Target, a bacterial arsenate reductase: MKKAERPSRQTLEELVAKLEDPVEDLVRKDAKFKALGLDAAALVGQPARVVDLLVEHPELLQRPVLVRGDRAIIGRPRERVAPFLR

Starting nanobody: QWQLVESGGGLVQAGGSLRLSCTASGFTLSTRTTGWYRQTAGNEREWVALIGTGDSILYADSVKGRFTISRDNAKNTVYLQMNSLKPEDTAVYYCTAPRTAGGAIDGRYWGQGTPVTVSS

The site centres on target residues E13 to K18 in a helix, the following loop around E20, and a loop-to-helix turn at G45 to A48, with D70, I73 and R80 to one side. Numbering is sequential along each chain, not by an antibody scheme. All structures and effects on binding are computed, not measured. The starting nanobody is the first incumbent, the design each round modifies and is compared with.

Round 1 makes I105P+G107N in CDR3. I105 rests against target I73, R80 and F84, and the G107 backbone hydrogen-bonds to target E20. Introduced into this binder, the pair is a large predicted setback for binding. No reliable pose emerges, so neither substitution can be singled out.

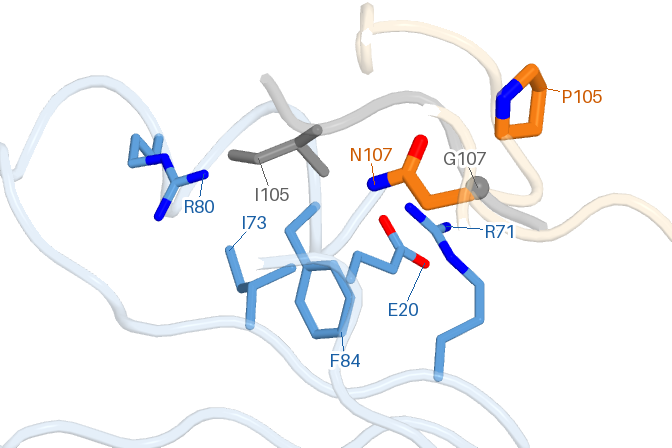
I105P+G107N overlaid on the incumbent's pose near target E20, I73 and R80, with old side chains gray, new ones orange and target residues blue. The close-ups each come from a single predicted structure, whose polar contacts are dashed; the text follows the consensus of the predictions, so the two can differ.

Round 2 tries G52V+T100Y. G52 in CDR2 grazes target G45 and P47, while T100 in CDR3 grazes target E20. The model suggests these substitutions may render the binder far less potent. Its placement becomes uncertain, possibly because one of the larger side chains lacks room.

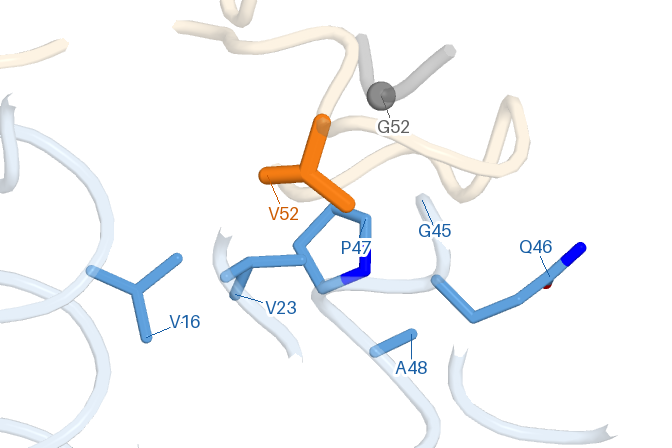
G52V overlaid on the incumbent's pose near target G45, Q46 and P47.

Round 3 tests G52D+G102M, replacing glycines that lightly touch target G45 and P47, and target P22, respectively. Under this pair, predicted affinity moves sharply downward. There is no dependable pose, though a carboxylate at 52 could be costly to bury against the target's turn.

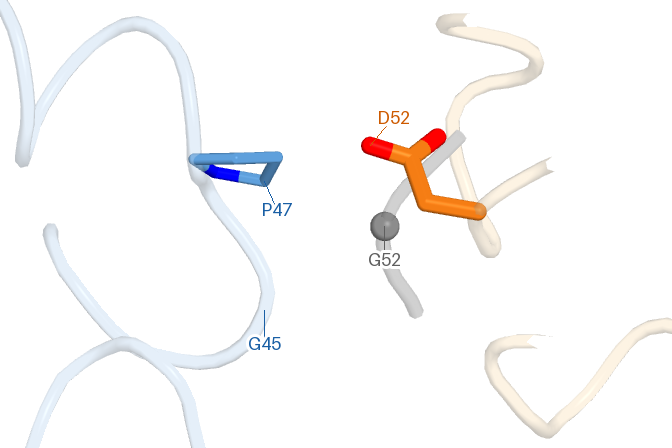
G52D beside target G45 and P47.

Round 4 makes G103D+G107N. These glycines hydrogen-bond through their backbones to target R80 and E20, respectively. The pair appears detrimental to predicted binding. The complex is not placed with confidence; CDR3 may need backbone angles that glycine adopts most easily.

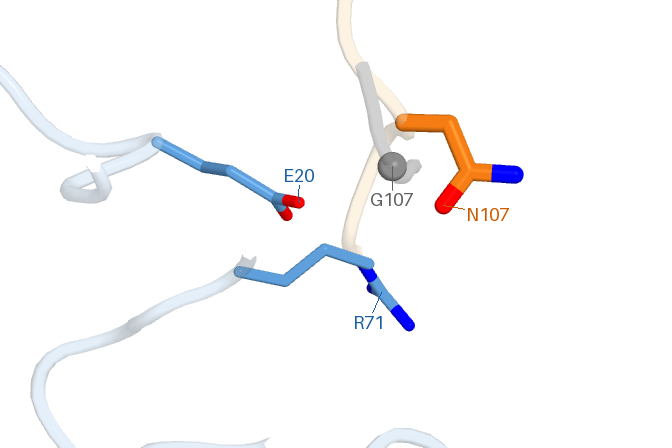
G107N beside target E20 and R71.

Round 5 tries G52A+D55T in CDR2. Both original residues skim target G45, with G52 also near target P47 and D55 near target Q46. Computationally, this variant binds very unfavorably compared with the incumbent. It has no trustworthy pose. Even a methyl group may be too much at 52, although D55T could be responsible.

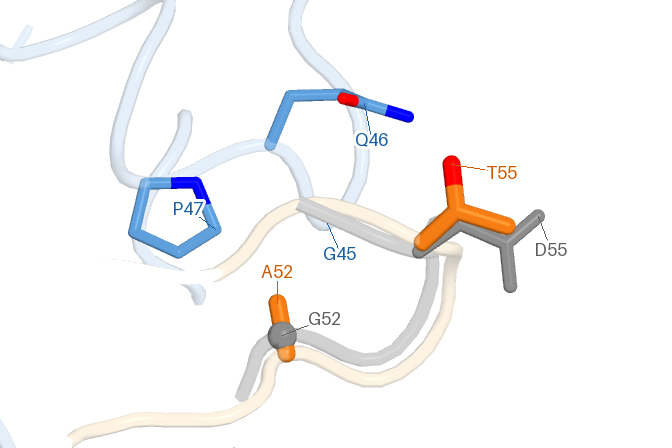
G52A+D55T overlaid on the incumbent's pose near target G45, Q46 and P47.

Round 6 tests L58Y+T100K. L58 lies against target P47 and A48, and T100 only brushes target E20. In this binder, the pair is a major setback for modelled binding. The pose is unresolved. A tyrosine ring may fit poorly where leucine sits, but its effect cannot be separated from the lysine's.

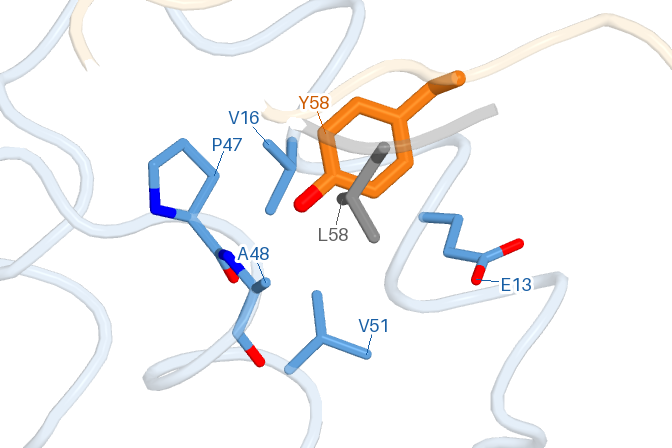
L58Y among target E13, P47, A48 and V51.

Round 7 makes T53H+G107S. The T53 backbone hydrogen-bonds to that of target G45, and the G107 backbone to target E20. By prediction, the pair may leave the binder much less potent. No convincing pose results, perhaps because backbone contacts in two loops are disturbed together.

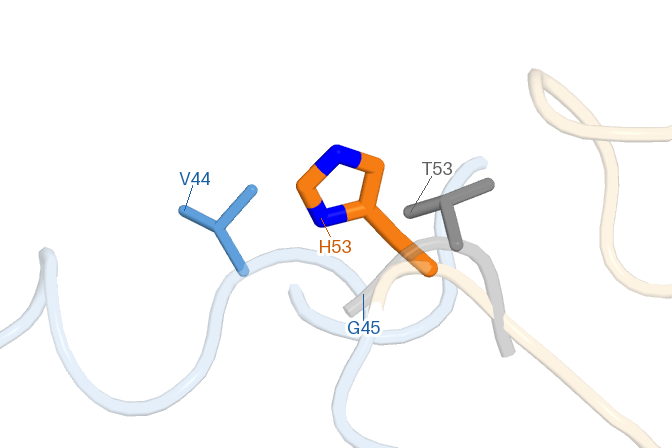
T53H overlaid on the incumbent's pose near target V44 and G45.

Round 8 tries T53D+G107R, at the same backbone links to target G45 and E20. Under these substitutions, computed affinity moves downward. Arginine could in principle pair with target E20, but there is no reliable pose to support that.

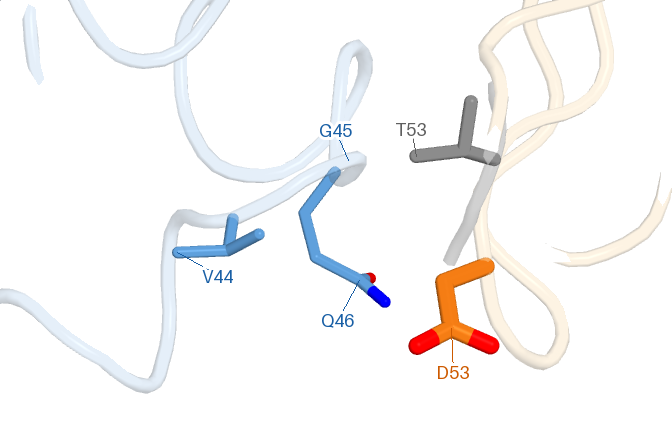
T53D beside target V44, G45 and Q46.

Round 9 tests P98Y+G103K. P98 leans on target E20, and the G103 backbone bonds to target R80. The pair appears strongly detrimental to modelled binding. Placement is uncertain; crowding by tyrosine and repulsion between lysine and target R80 are both plausible.

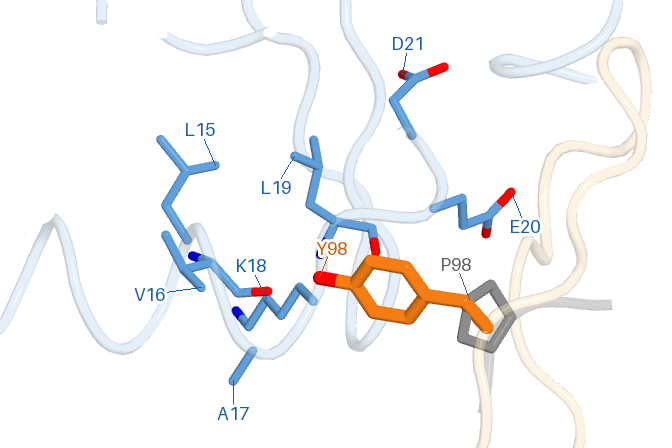
P98Y overlaid on the incumbent's pose near target A17, K18, L19 and E20.

Round 10 makes L50I in CDR2, where leucine contacts target V16, A17 and P47. Computationally, the variant binds very favorably compared with the incumbent, and replaces it. I50 touches the same residues, while binder I105 loses its contact with target I73. The gain belongs to L50I, though the contacts do not explain it. Branching closer to the backbone may fit this hydrophobic patch more snugly.

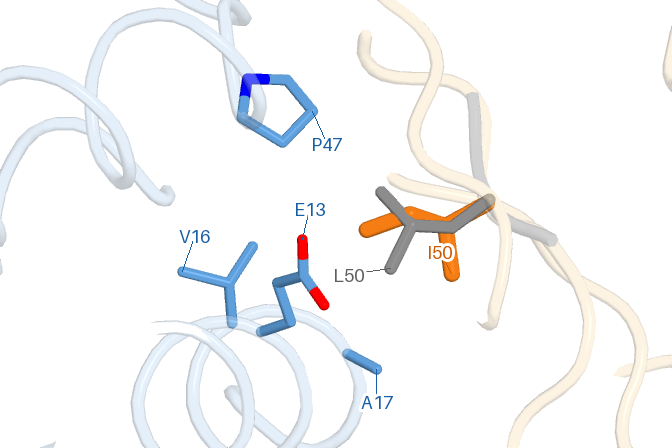
L50I among target E13, V16, A17 and P47.

Round 11 tries A104P+I105P. A104 brushes target R80, and I105 now has no consistent partner. Introduced into this binder, the pair is a predicted improvement for binding and is carried forward. P104 still only brushes R80, but P105 settles against target E20, I73 and R80, and the binder's D106 backbone gains a hydrogen bond to E20. Proline may hold CDR3 in a suitable shape. I105P also features in round 1, so that loss probably reflects G107N or the different background.

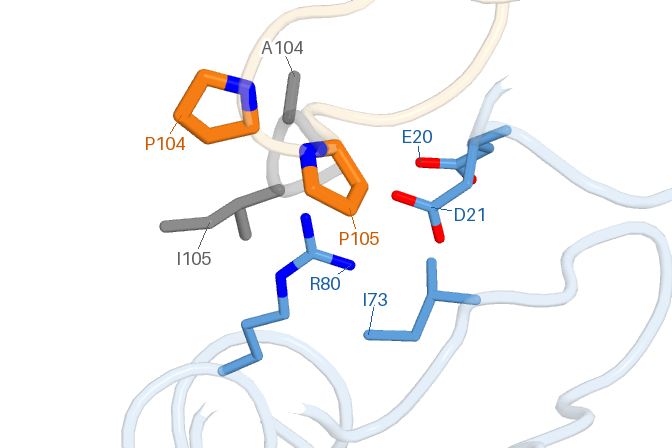
A104P+I105P near target E20, I73 and R80, with the previous binder overlaid on the new pose.

Round 12 tests G54N+S56G. The G54 backbone bonds to target G45 and Q46, while S56 touches target Q46 and P47 and bonds to the target's A48 backbone. Under this pair, predicted affinity moves upward, giving a new incumbent. N54 bonds to the target's V44 backbone, rests on G45 and keeps the Q46 bond. G56 now makes a backbone-to-backbone bond with target G45, as binder T53 loses its own. CDR2 seems to regrip the turn, with neither substitution isolated as the cause.

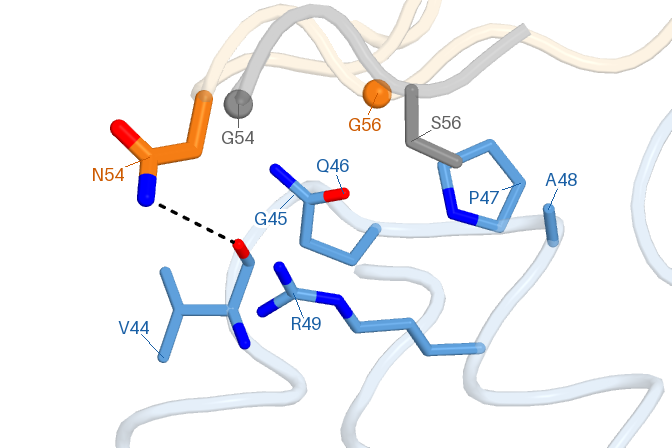
G54N+S56G along target V44 to R49.

Round 13 makes L58Y+G107R. L58 contacts target E13, P47 and A48, and G107 retains its backbone bond to target E20. The pair appears highly detrimental to computed binding. No credible pose is found. Both substitutions occur in earlier losing pairs, so either may be at fault.

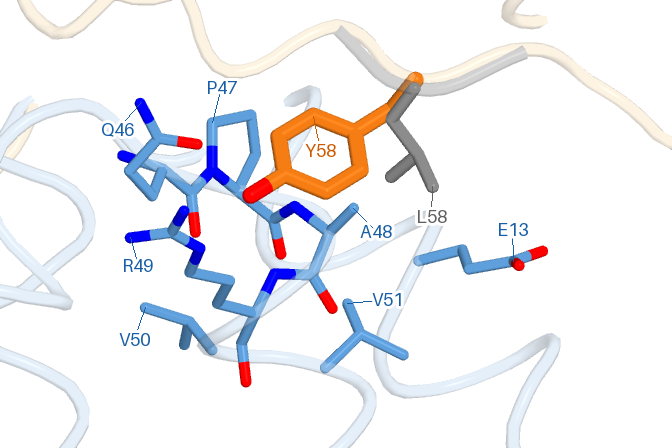
L58Y overlaid on the incumbent's pose near target E13, P47 and A48.

Round 14 tries G52L+G107Q. G52 skims target G45 and P47, and the G107 backbone bonds to target E20. Computationally, this variant binds far less favorably than the incumbent. Its pose is undetermined, and the loss is consistent with little room for a side chain at one or both positions.

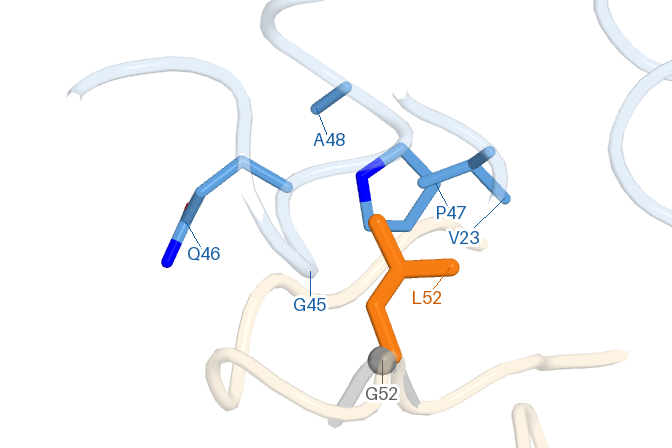
G52L overlaid on the incumbent's pose near target V23, G45 and P47.

Round 15 tests T53S+P105Y. T53 now just grazes target G45, while P105 sits against target E20, I73 and R80. Placed in this binder, the pair is a severe predicted setback for binding. S53 still grazes G45, but Y105 trades the proline's contacts for target P83. Binder D106 loses its E20 bond, although binder R108 gains contact with target R71. These changes point to position 105 as the likelier cause.

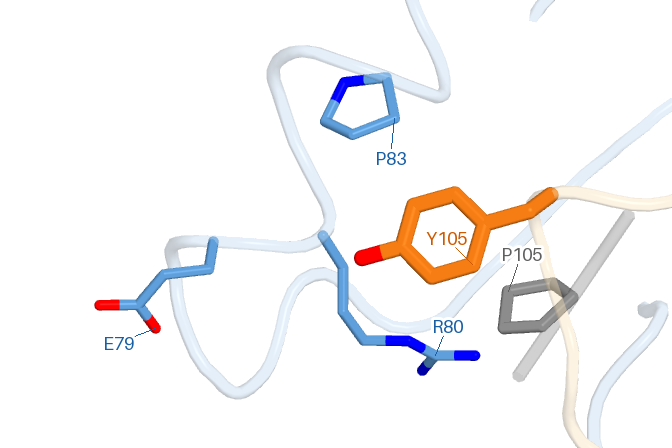
P105Y near target E79, R80 and P83, with the previous binder overlaid on the new pose.

Round 16 makes G52V+N54Y. G52 lightly touches target G45 and P47, and N54 engages target V44, G45 and Q46. In the model, the pair may render the binder far less potent. V52 presses on G45 and P47, Y54 finds no lasting contact, the pose shifts, and binder D106 loses its bond to target E20. Valine may wedge the binder out of position, while tyrosine gives up the asparagine's hydrogen bonds.

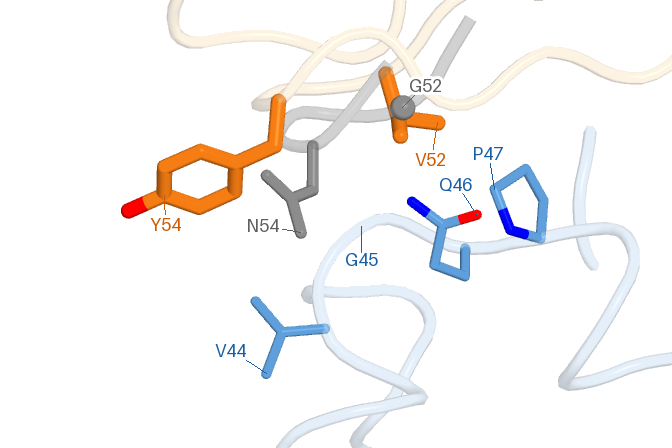
G52V+N54Y beside target V44, G45, Q46 and P47.

Round 17 tries P105N+R108I. P105 contacts target E20, I73 and R80, and R108 hydrogen-bonds to the target's K18 backbone. Under these substitutions, modelled affinity moves steeply downward. N105 keeps only I73, I108 lies against E20 without the K18 bond, and binder D106 again loses its E20 bond. A looser loop and the missing arginine donor could both contribute.

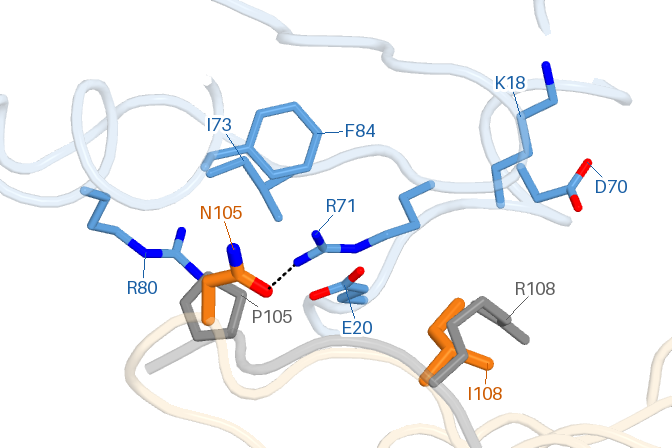
P105N+R108I among target K18, E20, I73 and R80.

Round 18 tests P104S, at a proline with no stable target contact in the incumbent. The substitution appears inconsequential for predicted binding, and the incumbent stays. S104 brushes target R80, and the binder's G103 backbone gains a bond to it. Proline seems dispensable here, suggesting that P105 supplies most of the gain in round 11.

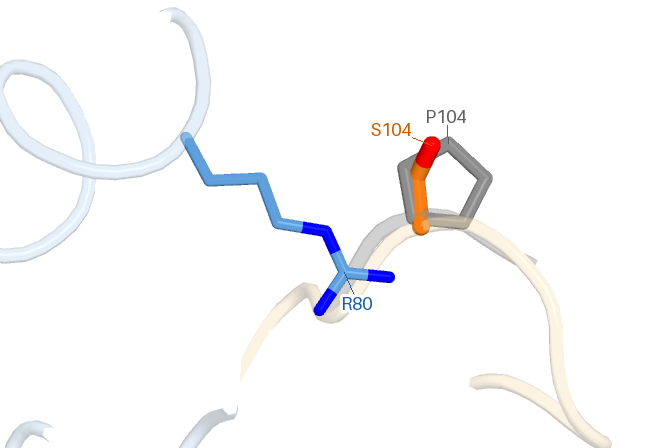
P104S beside target R80.

The best design carries L50I+G54N+S56G+A104P+I105P. Its interface is modelled with confidence, and it is predicted to bind far better than the starting nanobody.

Final sequence: QWQLVESGGGLVQAGGSLRLSCTASGFTLSTRTTGWYRQTAGNEREWVAIIGTNDGILYADSVKGRFTISRDNAKNTVYLQMNSLKPEDTAVYYCTAPRTAGGPPDGRYWGQGTPVTVSS

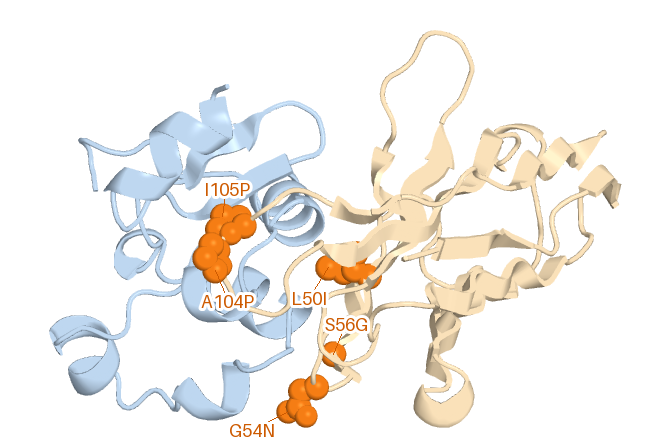
The whole final complex, with the target pale blue, the binder pale orange and side chains that differ from the start as orange spheres.

Against this target, the predictions favor a hydrophobic centre flanked by loops that hydrogen-bond largely through backbone atoms. The clearest preference is isoleucine over leucine at binder position 50, against target V16, A17 and P47, with binder W47 and L58 packing alongside. In the framework, Y37 bonds to the target's A17 backbone, R45 forms a salt bridge with target D70, and W110 rests on D70, though no framework position is varied.

At the target's V44 to Q46 turn, the predictions favor binder N54 and G56 together. Around target E20, they favor a compact proline at binder 105, backbone bonds from D106 and G107, and keeping P98 and the R108 that reaches target K18. Binder position 104 accepts proline or serine. The substitutions to avoid are side chains in place of G52 or G107, tyrosine at 54 or 58, and tyrosine or asparagine at 105. Every variant carrying one is predicted to bind worse, although each is tested only alongside a second substitution.